Editing a helical minibinder against pullulanase

The target is a pullulanase from Bacillales, though the chain used here may be just one domain of the protein.

Target sequence: MEIKEVKVDKIKDPFGILSGQRYEFLLNVEVDEEDELFTPSGLYVRVVYAAAAEGSDSRIVTHEIRERGTDKVLDFELEEEELAEFAAFCSAHVAESDKK

The binder is an 80-residue minibinder that starts as: SRDEKVVKRVRGILETLFYFFMIAKLYVKYNEKELRKLKDYVKLQLTNISEYVVNNIKSKEFIKELLKEIKEFKDIVKNQ

Folding the sequences together gives this model.
């Protein structure tokens, strides 16, 4: 699974219940045609990423694999190794965004 | 008790979010992309509230009640 394009948005906390900043990442991904996940229209992964805060490490709060075009949530989950890769990716892209 | 105060706060937040969802839905009902964005936003807020519940309430009974209410809300959102 290879990450191609990224869209990131900050998540608002209108009720004041979060201890840090959370981000919604939409990550366009490609998989081999032999993969069970393969979809001709393409895939993206929606990741809710919580940045590190006092008393809390950074983490992926939730994720969904979705079909592009339809936004249908597919009944598959990322493996632990893929989640770790996506967490590192989100961490790096949040840091780069903050520099701007 | 402290738990009861947090439960009251959570239920107030859920009422506010439900009212927001129902009103916002009327403005985006026939725009499939905007309705999907609204549902994503509301589901995300519900996930954040679930985490708040687990982290700030000690009583397992209260946690169970609130998580059930949140799940029911998520189901309503899913069916819209």
């Amino acid at each position: 699974m290879e990450i191609k394009e990224v869209k990131v948005d900050k998540i608002k906390d209108p009720f004041g219940i979060l201890s840090g900043q959370r981000y919604e990442f939409l990550l366009n991904v490609e998989v081999d045609e032999e993969d069970e996940l393969f979809t001709p229209s393409g895939l993206y992964v929606r990741v809710v990423y919580a940045a590190a805060a006092e008393g809390s490490d950074s983490r992926i709060v939730t994720h969904e694999i979705r079909e592009r075009g339809t936004d249908k949530v597919l009944d598959f989950e990322l493996e632990e190794e893929e989640l770790a890769e996506f967490a590192a990716f989100c961490s790096a892209h949040v840091a780069e965004s903050d520099k701007k | 008790s402290r738990d009861e105060k947090v439960v009251k706060r959570v239920r107030g937040i859920l009422e506010t979010l439900f009212y927001f969802f129902m009103i916002a839905k009327l403005y985006v009902k026939y725009n499939e992309k905007e309705l999907r964005k609204l549902k994503d936003y509301v589901k995300l807020q519900l996930t954040n509230i679930s985490e708040y519940v687990v982290n700030n309430i000690k009583s397992k009974e209260f946690i169970k009640e609130l998580l059930k209410e949140i799940k029911e809300f998520k189901d309503i959102v899913k069916n819209q």

The site has two parts. A target loop running from I11 to L18 presents hydrophobic side chains, including P14, F15 and I17. Beside it, strands carry the acidic D9 and E24, the basic R22, R46 and R59, and the uncharged V48, V61 and T62. The binder's first helix meets target F15, while its second lies across both loop and strands.

All structures here are computed, and variants are judged by how their interfaces score in prediction, with no affinity ever measured. Each variant is made from the template, meaning the best design so far, and is compared with it.

1. The first variant is N48→V/Y52→H, both in the binder's second helix. N48 lies against target L18 and hydrogen-bonds to R22, while Y52 rests on target I17. The variant ranks far lower, and no reliable binding mode emerges. Valine cannot make the side-chain hydrogen bond, and histidine offers I17 a smaller, more polar ring, so either edit could be responsible.

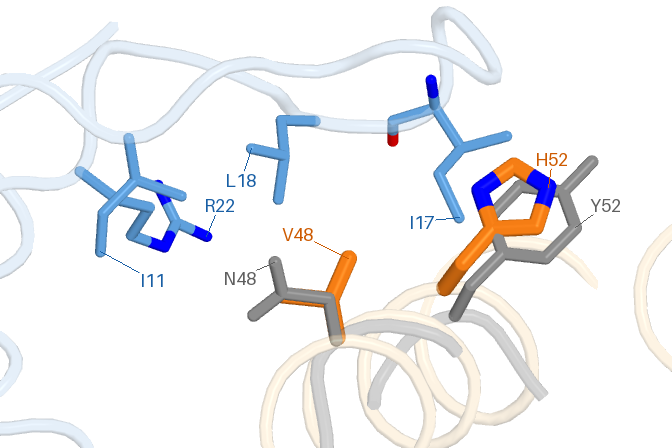
N48→V/Y52→H near target I11, I17, L18 and R22, with old side chains in gray, new ones in orange and target residues in blue, as in all the close-ups. Dashes in these pictures mark polar contacts in a single prediction; only those that persist from model to model count as bonds in the text.

2. I49→M changes a second-helix residue that sits against target I17. Predicted affinity decreases sharply, and the binder cannot be placed with confidence. Both side chains are hydrophobic, so the position probably depends on shape, with compact, branched isoleucine fitting where the longer, more flexible methionine does not.

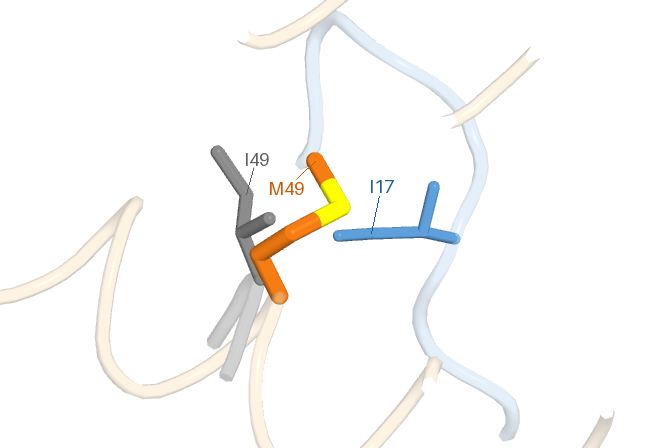
I49→M beside target I17.

3. E51→P replaces the binder glutamate that forms salt bridges with target R22 and R59. This variant falls far below the template, with no dependable pose. Proline removes the negative charge facing the arginines and is also likely to distort the helix, and the result cannot separate those effects.

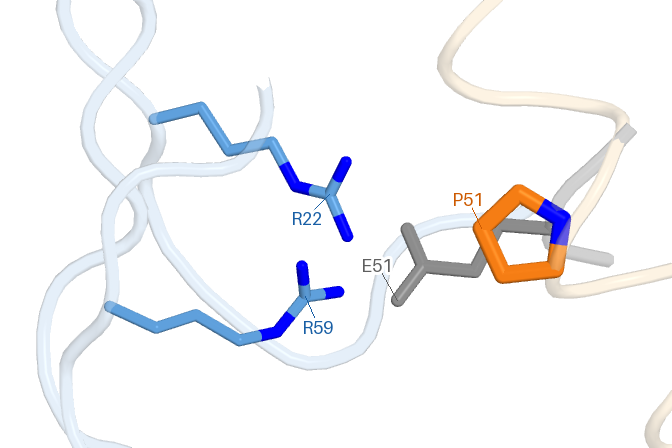
E51→P laid onto the template's pose, with target R22 and R59.

4. K25→F edits the first helix, at a lysine that has no persistent contact with the target. The ranking is essentially unchanged, and the template stays. The phenylalanine finds no lasting partner either, presumably because this position lies outside the interface.

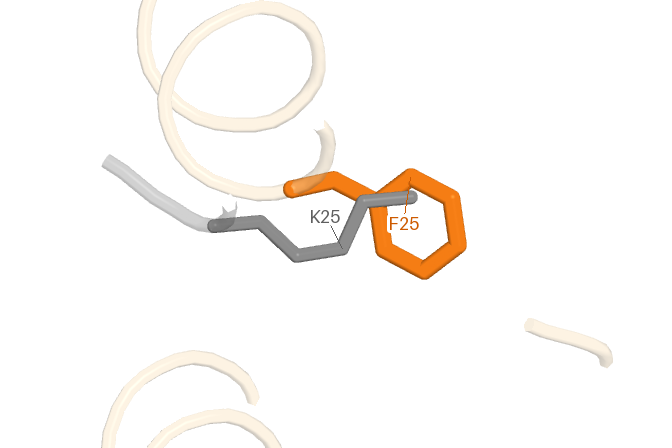
K25→F, with no target residue near enough to draw.

5. R36→K/K43→D alters two basic residues of the second helix. R36 lies against target D71 and forms a salt bridge with it, whereas K43 only grazes target E64. The pair ranks lower, and its placement is uncertain. Lysine keeps the charge but lacks arginine's broad guanidinium group, and an aspartate at 43 might be repelled by E64. This variant alone cannot distinguish the two explanations.

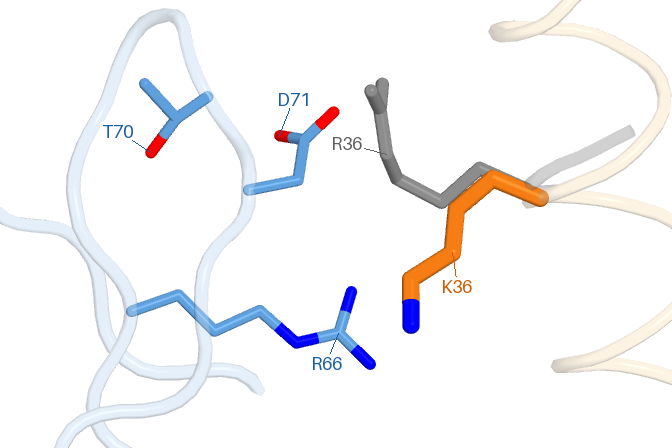
R36→K with target R66, T70 and D71.

6. In L17→F, an aromatic ring replaces the first-helix leucine that touches target F15. Predicted affinity decreases, and the model no longer settles on a convincing complex. Two phenyl rings can pair well, but the larger, stiffer side chain may crowd F15 or the binder's own helices here.

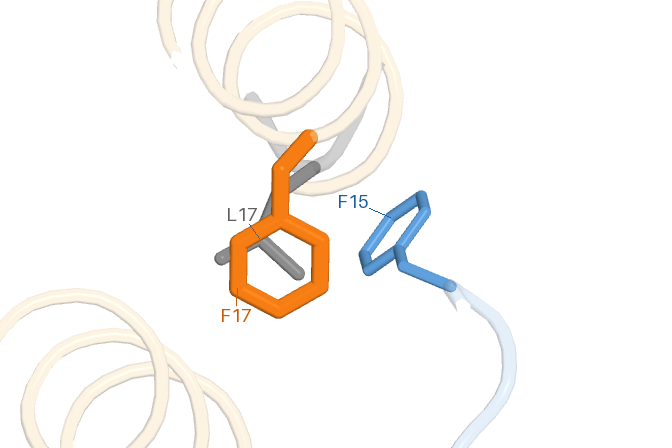
Binder L17→F next to target F15.

7. D40→G removes the second-helix side chain that forms a salt bridge with target R66. The variant ranks much lower and lacks a trustworthy pose. Glycine has nothing to offer the charged surface opposite, and its flexibility tends to weaken a helix. Both could contribute, so this does not establish a need for aspartate in particular.

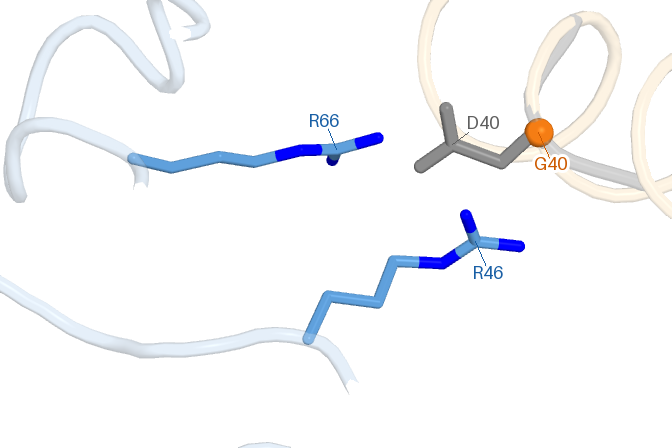
D40→G overlaid on the template's pose, with target R46 and R66.

8. I13→M/Y52→F makes one edit in each helix. Binder I13 contacts target F15, and Y52 contacts target I17. Predicted affinity increases, and the variant becomes the template, carrying both edits forward. M13 reaches both F15 and I17, and F52 keeps the contact with I17. Nearby, binder I49 picks up F15 while binder L17 loses it. A longer side chain at 13 and a ring without a hydroxyl at 52 plausibly enclose the hydrophobic loop better, but neither edit can be credited alone.

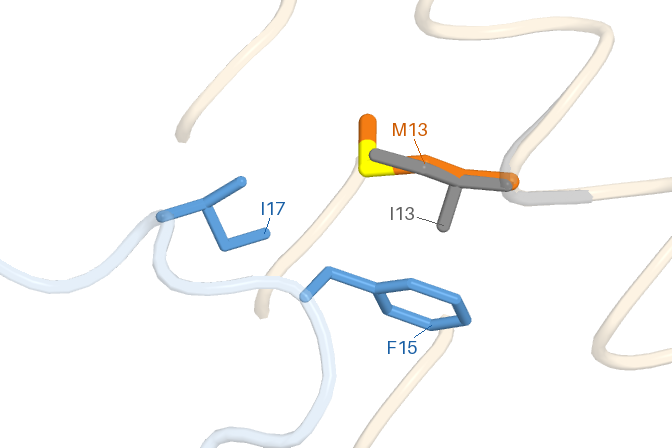
I13→M with target F15 and I17.

9. Next comes R9→T/F52→I. Binder R9, in the first helix, donates a hydrogen bond to the backbone of target F15, and F52 covers target I17. The ranking drops steeply, and no credible docking remains. Threonine is probably too short to reach that backbone, and isoleucine lacks the ring's broad face, though their shares of the loss are unknown.

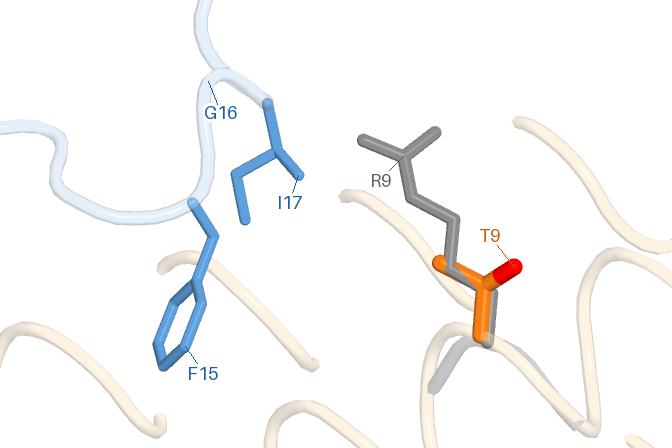
R9→T placed on the template's pose, with target F15, G16 and I17.

10. E51→Y/F52→Y puts tyrosines at adjacent binder positions, where E51 pairs with target R22 and R59 and F52 lies on I17. Predicted affinity decreases greatly, leaving the binding mode unresolved. Tyrosine at 52 was compatible with a defined pose in the starting design, which casts suspicion on the lost charge at 51, although the edits are not separated.

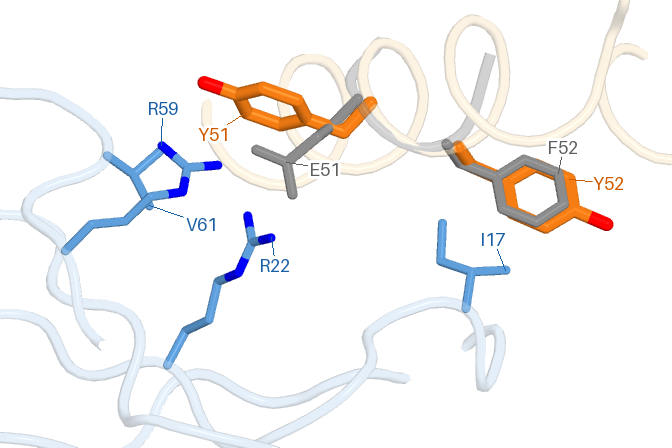
E51→Y/F52→Y with target I17, R22, R59 and V61.

11. R36→Y/F52→M changes the binder's partners for target D71 and I17, respectively. It ranks well below the template, by a large margin, and the complex is poorly defined. Tyrosine cannot form a salt bridge with D71, and methionine swaps a rigid ring for a flexible chain. Either might account for the result.

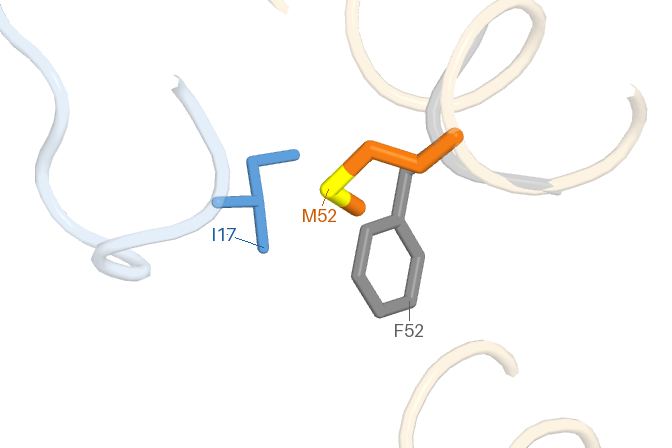
F52→M superposed on the template's pose, beside target I17.

12. T16→V/F52→L edits both sides of the binder's hold on the loop, with T16 against target F15 and F52 against target I17. A large decrease in predicted affinity follows, without a reliable pose. Valine is about the size of threonine but has no hydroxyl, and leucine is smaller than phenylalanine. Isoleucine, methionine and leucine at 52 have now all accompanied large losses, which suggests a preference for the ring, but each came with a second edit.

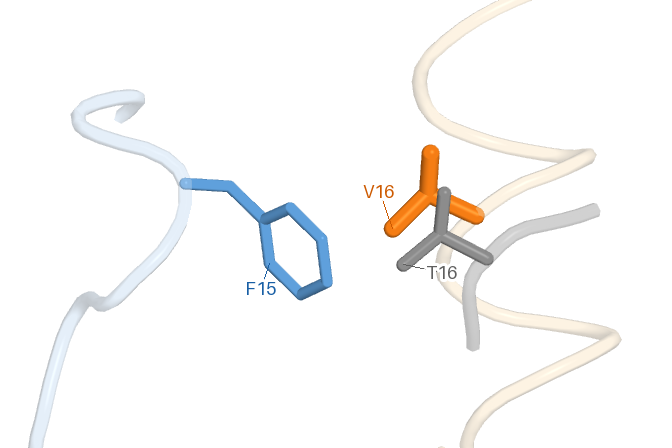
T16→V beside target F15.

13. L44→F/E51→L targets the middle of the second helix, where L44 nestles against target I11 and V48 and E51 meets R22 and R59. The variant ranks far lower, and its position on the target is uncertain. Phenylalanine may be too bulky for the space at 44, while leucine at 51 leaves the arginines without their acidic partner. Loss of that charge is common to all three substitutions tried at 51.

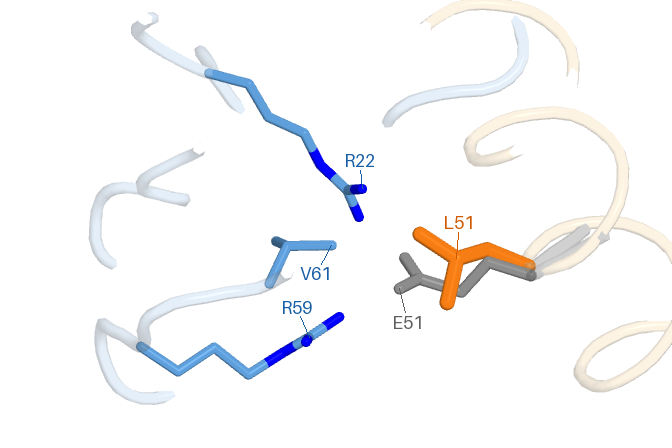
E51→L laid onto the template's pose, with target R22, R59 and V61.

14. D40→T/F52→Y exchanges the aspartate paired with target R66 and returns the hydroxyl to the ring on target I17. Predicted affinity decreases steeply, though a pose is still obtained. T40 touches target R46 and hydrogen-bonds to R66, and Y52 remains on I17. Binder R36 gives up its salt bridge with D71 and gains a hydrogen bond to the backbone of T70, while binder Q45 loses a hydrogen bond to the backbone of target K12. Weaker polar anchoring may explain the drop, but the restored hydroxyl could also contribute.

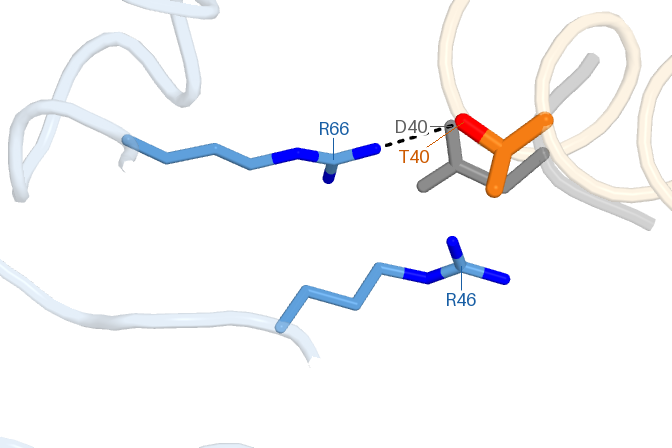
D40→T with target R46 and R66.

15. K43→D now appears by itself, at a binder lysine with no sustained target contact in this template. The variant ranks about level and is not carried forward. D43 likewise stays clear of the target. This points to R36→K as the likelier cause of the loss in variant 5, although the template has since changed.

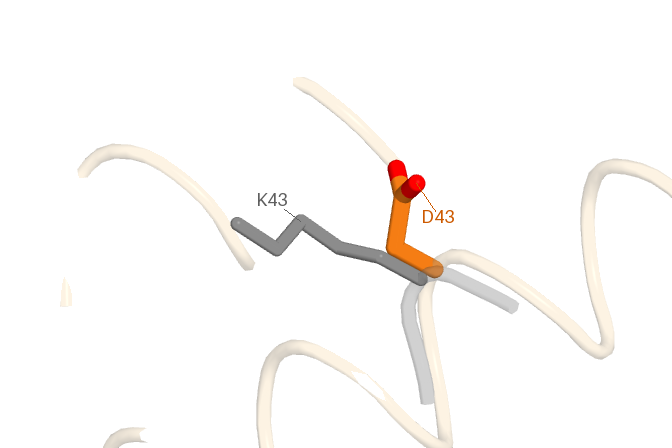
K43→D, with no target residue within drawing range.

16. M13→I/L44→K restores the original residue at 13 and changes the leucine at 44. M13 spans target F15 and I17, and L44 contacts target I11 and V48. The result ranks much lower, with no well-supported pose. The starting design docked with isoleucine at 13, so placing a charge against the hydrophobic patch at 44 is the stronger suspect, though the reversion may add to the loss.

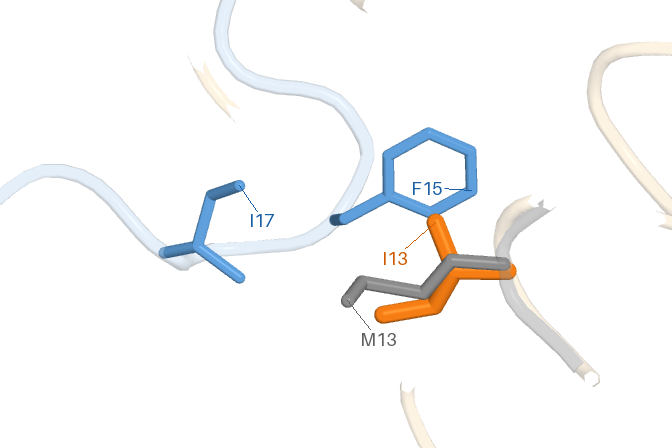
M13→I overlaid on the template's pose, with target F15 and I17.

17. Y27→I/T47→I introduces an isoleucine into each helix. Binder Y27 has no regular contact with the target, and T47 only brushes target V61. The variant ranks higher, and both edits enter the template. I27 remains out of contact, while I47 lightly touches V61 and T62. A larger nonpolar side chain may suit this uncharged part of the strands, but such faint contacts explain little, and an effect of I27 on the binder's fold cannot be excluded.

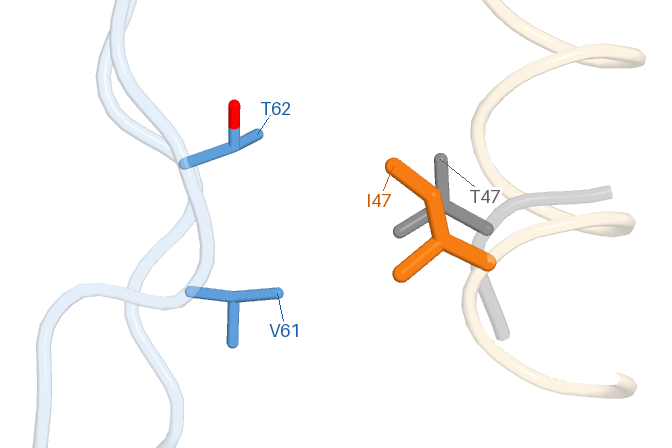
T47→I with target V61 and T62.

18. D40→R reverses a binder charge. In this template D40 lies against target R46 and forms a salt bridge with R66, but it also sits close to the like charges of target E24 and E64. Predicted affinity increases, and the edit is kept. R40 forms salt bridges with target D9 and E24, and the surrounding contacts shift. Binder L44 trades target V48 for E24, I47 takes up V48, and N48 hydrogen-bonds to the backbone of K12. Binder R9 loses its hydrogen bond to F15, and R36 no longer lies against D71. The long, basic side chain probably turns repulsion into attraction. Glycine and threonine also removed the negative charge, but could not supply this pairing.

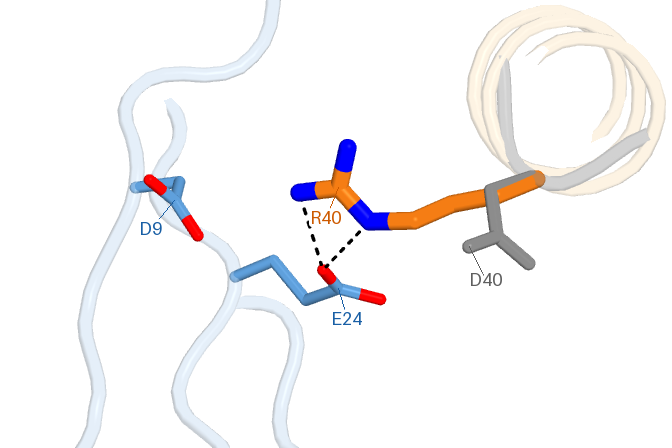
D40→R with target D9 and E24, the previous binder laid onto the new pose.

The best design is variant 18, which carries I13→M/Y27→I/D40→R/T47→I/Y52→F. It ranks far higher than the starting design, and its interface is predicted with confidence.

Final sequence: SRDEKVVKRVRGMLETLFYFFMIAKLIVKYNEKELRKLKRYVKLQLINISEFVVNNIKSKEFIKELLKEIKEFKDIVKNQ

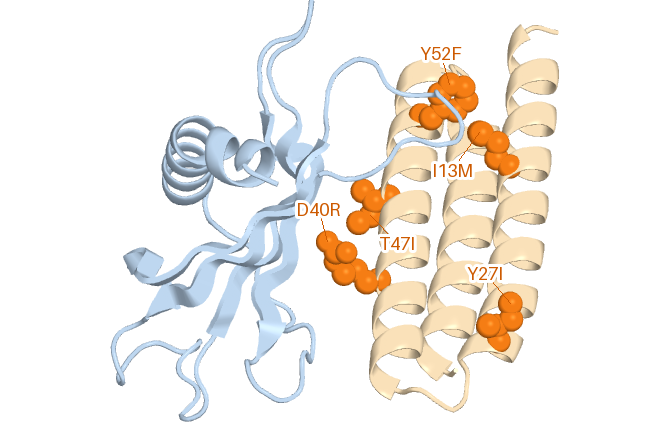
The whole final complex, with the target in pale blue, the binder in pale orange and side chains that differ from the start as orange spheres.

The predictions favor a binder that fits hydrophobic side chains closely around the target's loop. Binder M13, T16 and I49 meet target F15, M13 and F52 meet I17, and L44 meets I11. Binder Q45 and N48 lie against P14 and L18, respectively, and hydrogen-bond to the backbone of K12. Shape appears to matter, since methionine at 49 and phenylalanine at 17 each lower the ranking alone. Methionine at 13, phenylalanine at 52 and leucine at 44 are also favored, though only on evidence from paired edits.

On the strands, the predictions favor complementary charges: arginine at 40 for target D9 and E24, and glutamate at 51 for R22 and R59. Between them, isoleucine at 47 covers target V48 and T62. They argue against glycine at 40, proline at 51 and, less directly, any loss of the acid at 51, a bulky or charged residue at 44, or a nonaromatic one at 52. The edits tried alone at 25 and 43, which lack lasting target contacts, make little predicted difference.